# Side-chain swaps in a minibinder against an HxlR-type helix-turn-helix protein

The starting design was a helical minibinder of 75 residues, modelled with its first two helices against an HTH hxlR-type domain-containing protein from Alphaproteobacteria.

Target: MVSTPGFDAKMIDCPALVTIQLVSGKWKTRILWHLRHGEAGFGELKRALPGISPKVLTDHLDALVSDGLLKRLERKEKNVVRSAYDYSDYGRTLIPVLDALGNWGLSHRA

Starting binder: SPARELLDALRNLVEHATNIRVGVEIAHEIIMAVFGPDDPEMRRLRRELREALENGDLARAQETMLRIIEHVRNQ

In silico complex, binder last:
């Protein structure tokens, strides 16, 4: 297994997440995993992904929207308009896949 | 079982694909990463899948990917 450079191993704590990183890329998988808990804005996503640059996060979010997995939302809070991201209707069919991969990883750790 | 759960989820992802190419490519990569099948029938199905994708025949790509999932389930 080729090790994944440039991240804190305590932030990557599940063998299933390592497998997902090989399939869909390091940052895309972590974005999708975080969004399982509900929509999130750019700032929240950046904080959840230590080490990601703003440009890399933007590029990955744009790609996930273009692929039809996420949708971009506009949220107004007082006088500030910020982007938020959530699964598209189709993208939600990926959630059971992610859950199943997690379960697969747990089964193979024993 | 975790394997059956994963295969059922992948079937659903492919069957309901709004972006067929994305759904097929995700399912294929996961199948190869997790199960790694390499029997003669799998090689034939993967060749057929590659041809369908190259030709832009997304309906055939979708159908072929569903056959790949079923093939892995039956092993």

Binder helix 1 lay along the target helix spanning Tyr90 to Ser107, presenting Leu6, Ala9, Leu10 and Leu13 to a largely nonpolar surface. In the following loop, binder Asn19 hydrogen-bonded to the backbone of target Asp67, while helix 2 reached target Leu69, Leu101 and Trp104.

All structures and binding effects here were computed, not measured. Each candidate was built from and compared with the reference, the best design so far. Swapped residues always belong to the binder, and the residues they touch to the target.

## L10R + N12I + L13T

Leu10 rested on target Val97, and Asn12 grazed Thr93. Leu13 contacted Tyr90, Thr93, Leu94 and Val97, with a backbone hydrogen bond to Tyr90. Predicted affinity fell sharply, and no reliable pose emerged. Introducing a charge and shortening a central leucine probably suited this greasy surface poorly.

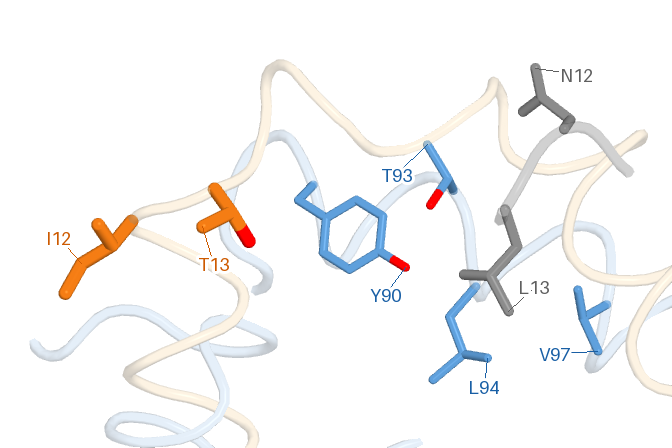
L13T and N12I overlaid on the reference pose near target Tyr90, Thr93, Leu94 and Val97, with old side chains gray, new ones orange and target residues blue. Each close-up shows one of several predicted models, with close polar atoms joined by dashes; some don't hold up in repeat predictions, and the text doesn't count them.

## L6W + A9M + H16I

Leu6 sat against target Ala100 and Leu101, Ala9 against Pro96 and Val97, and His16 brushed Tyr90. The modelled interface deteriorated severely. The binder's placement became uncertain, perhaps because tryptophan and methionine held the helices apart.

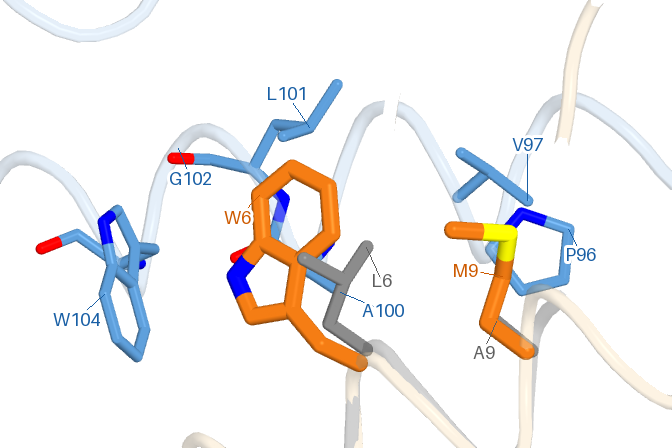
L6W and A9M overlaid on the reference pose near target Pro96, Val97, Ala100 and Leu101.

## P2L + H16M + V22H

Pro2 touched target Trp104 and Ser107, His16 skimmed Tyr90, and Val22 met Asp67 and Leu69. These swaps were expected to reduce affinity greatly. Without a dependable pose, the cause stayed unclear, though histidine may have fitted valine's niche badly.

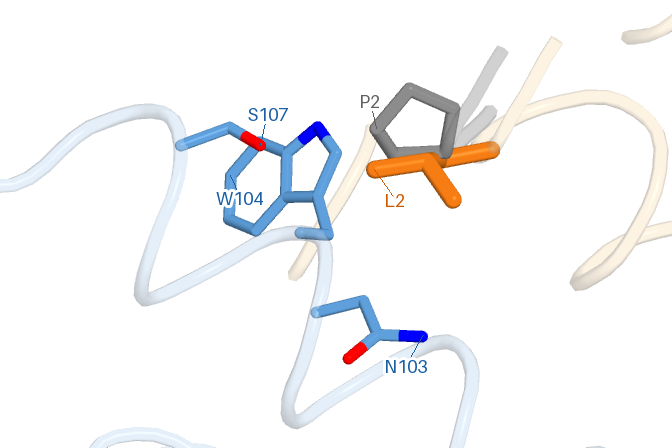
P2L beside target Asn103, Trp104 and Ser107.

## A3L + L10I + T18F

Ala3 leaned on target Trp104, Leu10 on Val97 and Thr18 on Tyr90. The combination was predicted to destabilize the complex strongly, leaving no convincing arrangement. All three swaps kept or added hydrophobicity, so shape was a plausible problem.

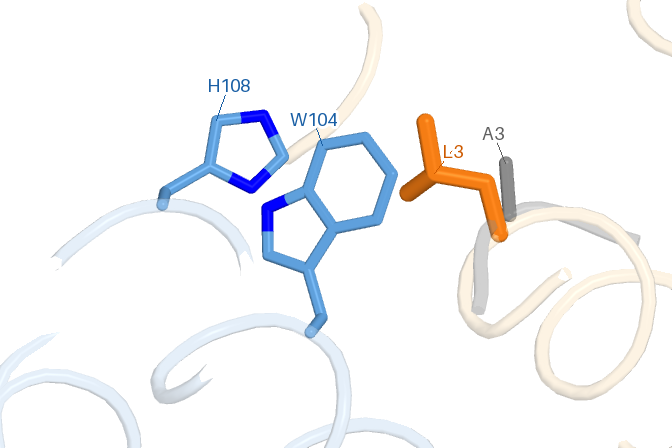
A3L overlaid on the reference pose near target Trp104 and His108.

## L6N + G23P + E29A

Leu6 covered target Ala100 and Leu101, while Gly23 and Glu29 lightly touched Tyr90 and Val23, respectively. Predicted affinity dropped steeply, and the binder found no settled position. Asparagine may have sacrificed nonpolar contact, and proline may have distorted helix 2.

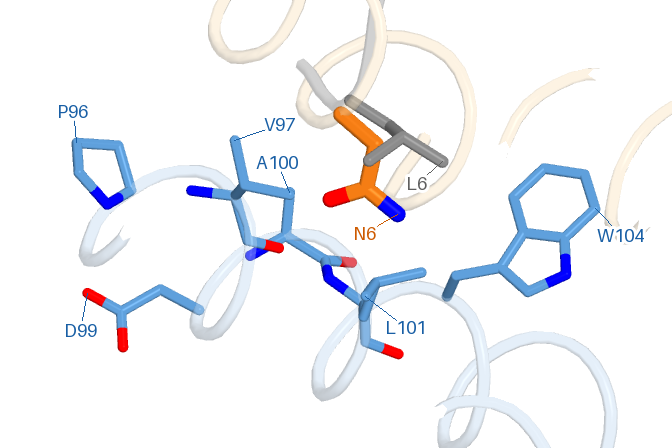
L6N overlaid on the reference pose near target Val97, Ala100 and Leu101.

## E5M + L10W

Glu5 skirted target Ala100 and Asn103, and Leu10 contacted Val97. The modelled interface deteriorated badly. No trustworthy pose remained, possibly because tryptophan's double ring overfilled the leucine's space.

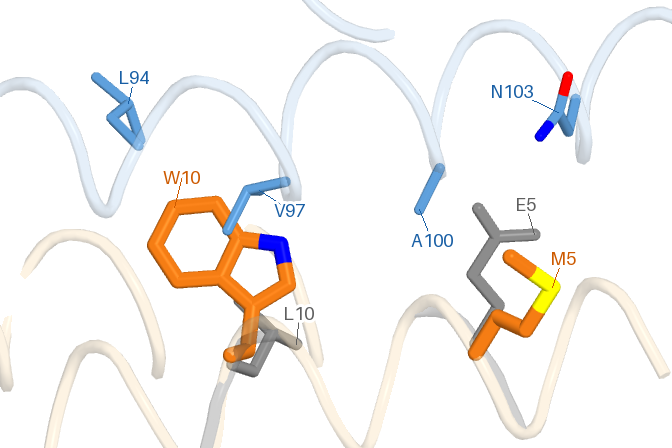
L10W and E5M overlaid on the reference pose near target Val97, Ala100 and Asn103.

## P2N + L10F

Pro2 lay against target Trp104 and Ser107, and Leu10 against Val97. A large fall in predicted affinity followed, with the docking unresolved. Every candidate replacing Leu10 had fared poorly, suggesting a need for leucine's shape, although none changed it alone.

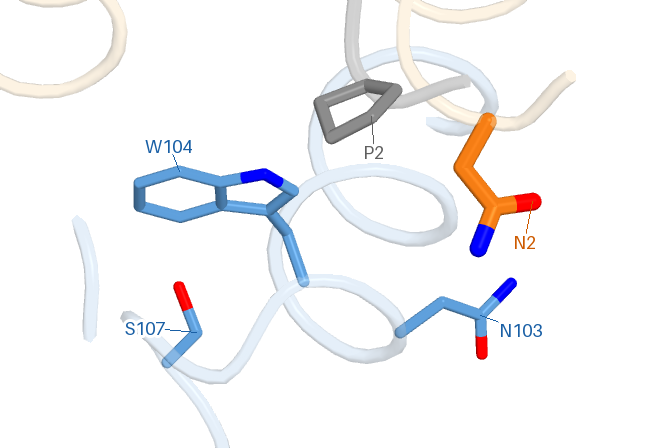
P2N beside target Asn103, Trp104 and Ser107.

## A9L + E29Y + I30T

Ala9 faced target Pro96 and Val97, Glu29 grazed Val23, and Ile30 met Leu101. This set was predicted to destabilize the complex severely and gave no credible pose. Leucine may have crowded position 9, while threonine offered Leu101 less nonpolar surface.

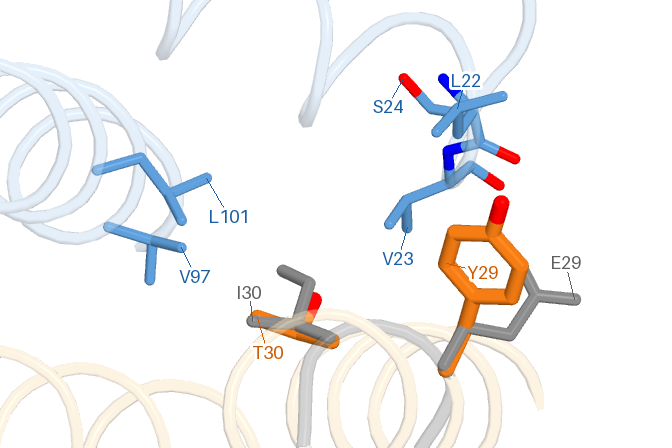
E29Y and I30T overlaid on the reference pose near target Leu22, Val23 and Leu101.

## E5T + V22K + G23W

Glu5 brushed target Ala100 and Asn103, Val22 rested on Asp67 and Leu69, and Gly23 just reached Tyr90. The swaps were expected to reduce affinity substantially. The geometry was left undetermined; tryptophan may simply have lacked room where glycine had been.

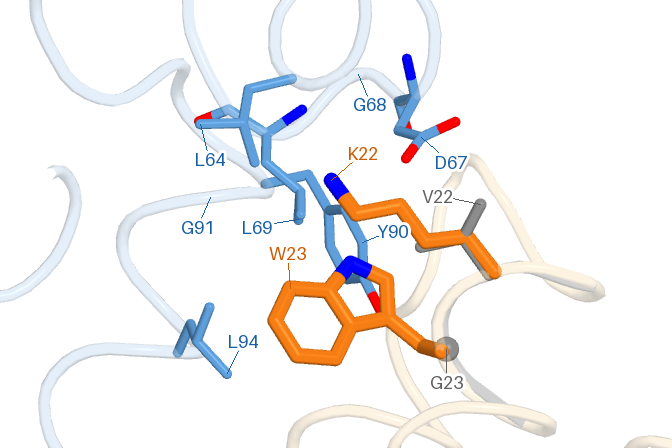
V22K and G23W overlaid on the reference pose near target Asp67, Leu69 and Tyr90.

## H16K + V34A

His16 had only marginal contact with target Tyr90, and Val34 sat on Trp104. The modelled interface improved, making this candidate the reference. Lys16 now lay against Thr93, and Ala34 still reached Trp104. Lysine's flexible hydrocarbon stem may have supplied useful packing, but neither swap was tested separately.

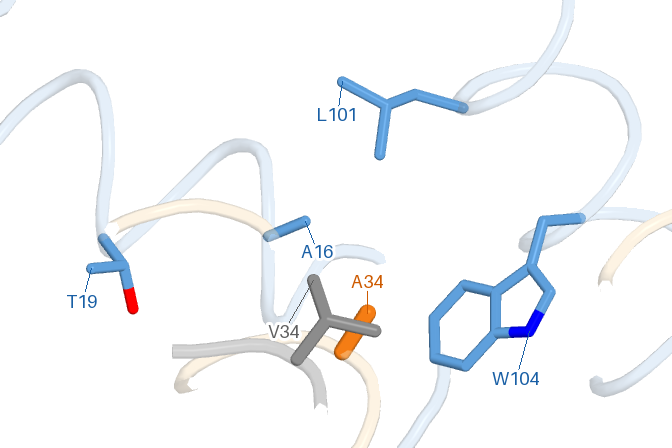
V34A beside target Ala16, Thr19, Leu101 and Trp104.

## A3F + N12Y

In the new reference, Ala3 and Asn12 only skimmed target Trp104 and Thr93, respectively. Predicted affinity plunged, and no reliable pose was found. Those light contacts may not have left space for aromatic rings.

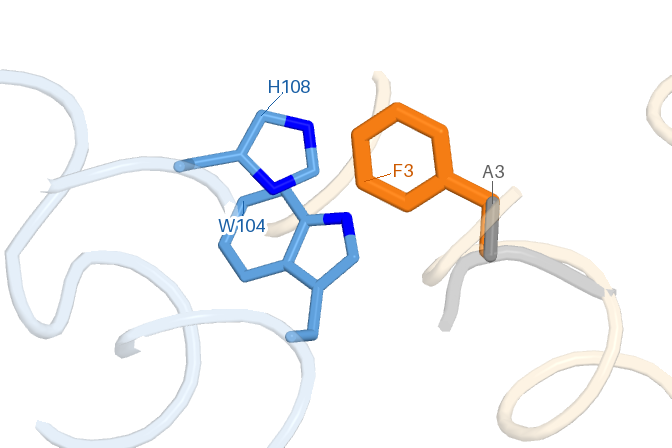
A3F overlaid on the reference pose near target Trp104 and His108.

## A9P + L13Y + A34V

Ala9 touched target Pro96 and Val97, and Ala34 touched Trp104. Leu13 met Tyr90, Thr93 and Leu94, with its backbone bond to Tyr90. These swaps were predicted to stabilize the complex, and all were carried forward. Each position kept its partners, Tyr13 added another hydrogen bond to Tyr90, and binder Leu6 gained Val97. The ring may have filled its site better, though the credit could not be divided.

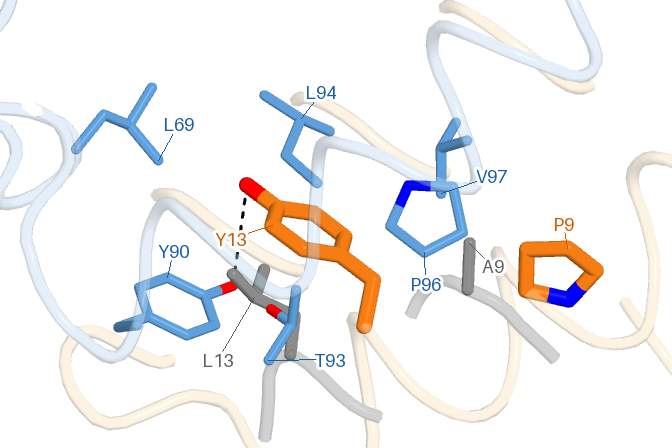
L13Y and A9P beside target Tyr90, Thr93, Leu94, Pro96 and Val97.

## Y13F + G23A + R73M

Tyr13 hydrogen-bonded to target Tyr90 and lay against it, Thr93 and Leu94. Gly23 grazed Tyr90, while Arg73 in helix 4 had no lasting target contact. Predicted affinity rose, and this became the reference.

Phe13 lost the extra hydrogen bond, kept the backbone one and added Leu69, suggesting that the ring mattered more than the hydroxyl. Ala23 still only brushed Tyr90, Met73 stayed clear of the target, and binder Lys16 lost Thr93. Alanine may also have steadied helix 2.

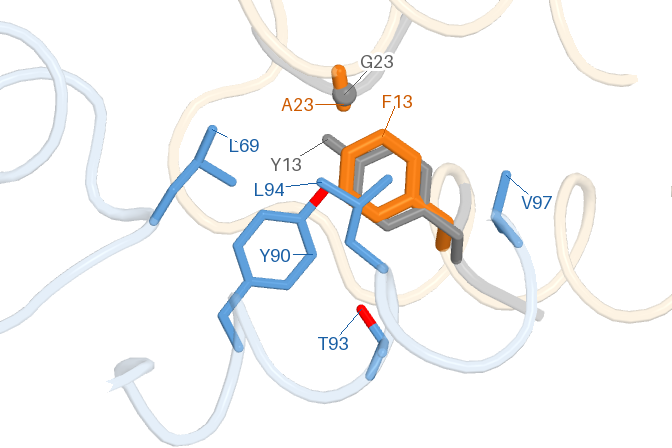
Y13F and G23A beside target Leu69, Tyr90, Thr93 and Leu94.

## L6E + A23V + E29Q

Leu6 now spanned target Val97, Ala100 and Leu101, Ala23 skimmed Tyr90, and Glu29 lay on Leu22 and Val23. The modelled interface deteriorated drastically, with no dependable placement. Burying glutamate's charge against a nonpolar patch was a likely cost.

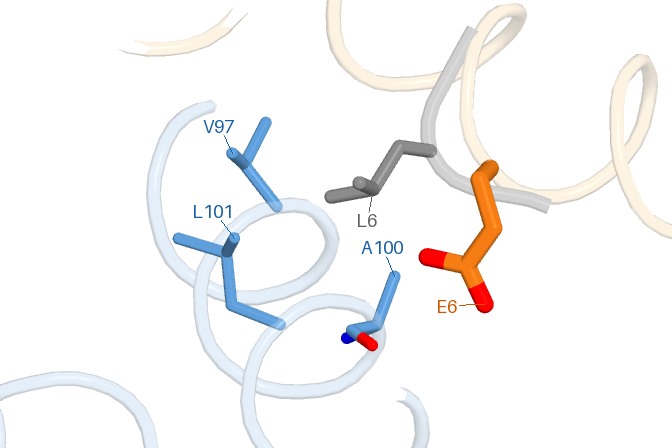
L6E overlaid on the reference pose near target Val97, Ala100 and Leu101.

## E5D + L6N + A17S

Glu5 lightly touched target Ala100 and Asn103, Leu6 covered Val97, Ala100 and Leu101, and Ala17 met Tyr90. The trio was expected to reduce affinity sharply. Again the pose was uncertain, consistent with position 6 needing a nonpolar side chain.

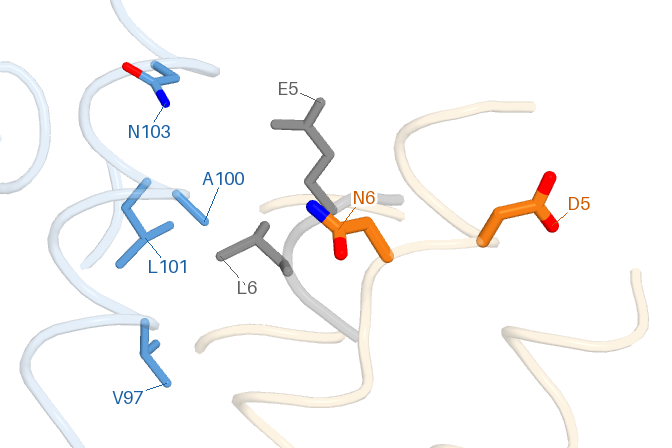
L6N and E5D overlaid on the reference pose near target Val97, Ala100, Leu101 and Asn103.

## P9A + P40E

Pro9 rested on target Pro96 and Val97, while Pro40 in helix 3 made no persistent target contact. Predicted affinity was essentially unchanged, and the reference stayed. Ala9 kept both partners, Glu40 remained off the interface, and binder Pro2 picked up Trp104. Proline therefore seemed dispensable at position 9.

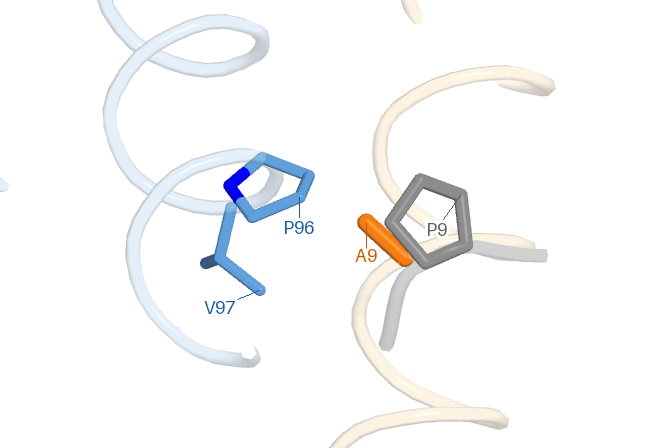
P9A beside target Pro96 and Val97.

## L6I + A23V + V34I

Leu6 contacted target Val97, Ala100 and Leu101, Ala23 grazed Tyr90, and Val34 met Trp104. The swaps were predicted to destabilize the complex greatly. Ile6 traded Val97 for Trp104, Val23 pressed on Tyr90, Ile34 added Leu101, and binder Ala17 lost Tyr90. Altered branching and extra bulk may have shifted the binder's seating.

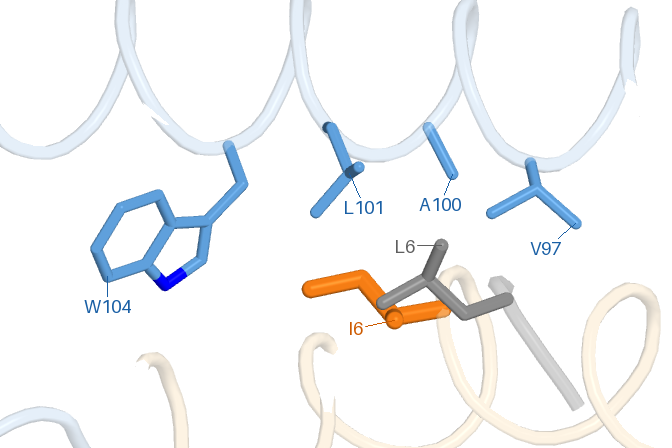
L6I beside target Val97, Ala100, Leu101 and Trp104.

## P9V + V34I

Pro9 sat against target Pro96 and Val97, and Val34 against Trp104. Predicted affinity fell steeply. Yet both positions kept their partners, Ile34 added Leu101, and binder Glu5 and Phe13 gained Ala100 and Val97, respectively. The contacts did not explain the loss, although V34I had now appeared in two poor candidates.

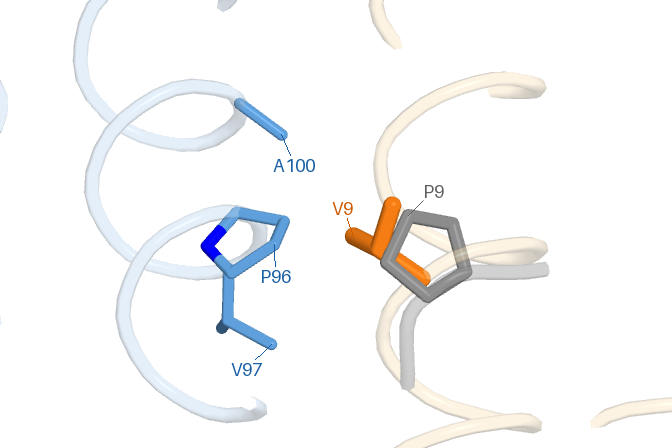
P9V beside target Pro96, Val97 and Ala100.

## P9A + K16H + M73P

Pro9 touched target Pro96 and Val97, Lys16 now lay on Tyr90, and Met73 had no steady partner. The modelled interface deteriorated. Ala9 kept its contacts and binder Pro2 gained Trp104, but His16 only brushed Tyr90. Since P9A had been tolerated earlier, weaker packing at position 16 or disruption of helix 4 by Pro73, still off the interface, seemed likelier causes.

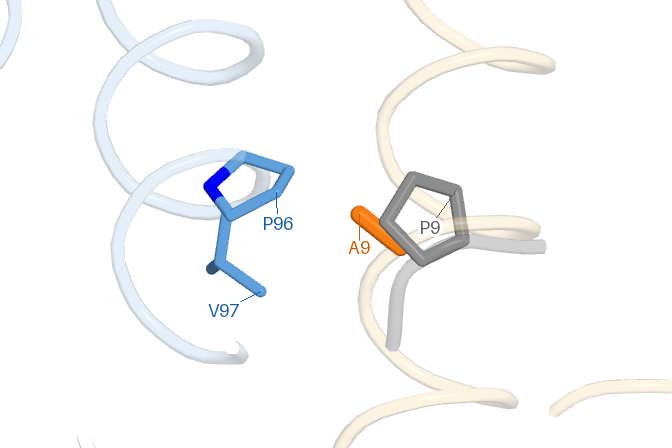
P9A beside target Pro96 and Val97.

## The final design and what the target wants

The best design came from the Y13F + G23A + R73M candidate. Relative to the start it carried A9P + L13F + H16K + G23A + R73M, and its confidently modelled interface was greatly improved.

Final binder: SPARELLDPLRNFVEKATNIRVAVEIAHEIIMAVFGPDDPEMRRLRRELREALENGDLARAQETMLRIIEHVMNQ

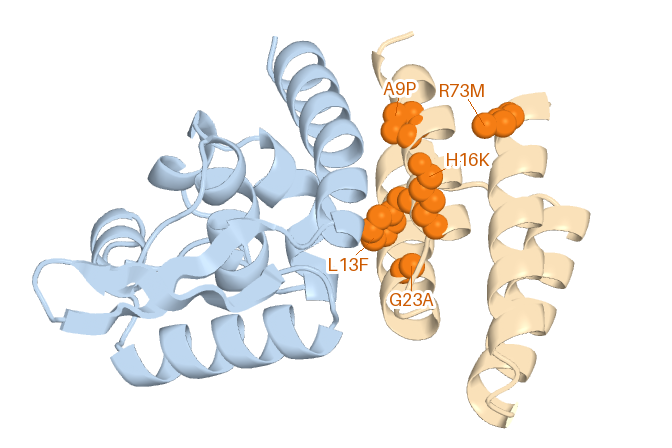
The final complex, with the target pale blue, the binder pale orange and side chains differing from the start as orange spheres.

The predictions favored a closely fitted nonpolar face on the binder. At position 13 they favored an aromatic ring, with phenylalanine contacting target Leu69, Tyr90, Thr93 and Leu94. Leucines at 6 and 10 covered the patch from target Val97 to Leu101, and compact proline or alanine suited position 9, opposite Pro96 and Val97.

Around this core, binder Lys16, Ala17 and Thr18 lay against target Tyr90, and Asn19 bonded to the backbone of target Asp67. On helix 2, the favored design retained Val22 against target Asp67, Glu29 against Leu22 and Val23, Ile30 against Leu101, and Val34 against Trp104.

Because swaps always came in groups, individual preferences remained inferences. Still, the predictions argued against polar or charged residues at binder positions 6, 10 and 13, reshaping the leucines at 6 and 10, anything larger than alanine at 3 or 23, long or branched side chains at 9, and isoleucine at 34.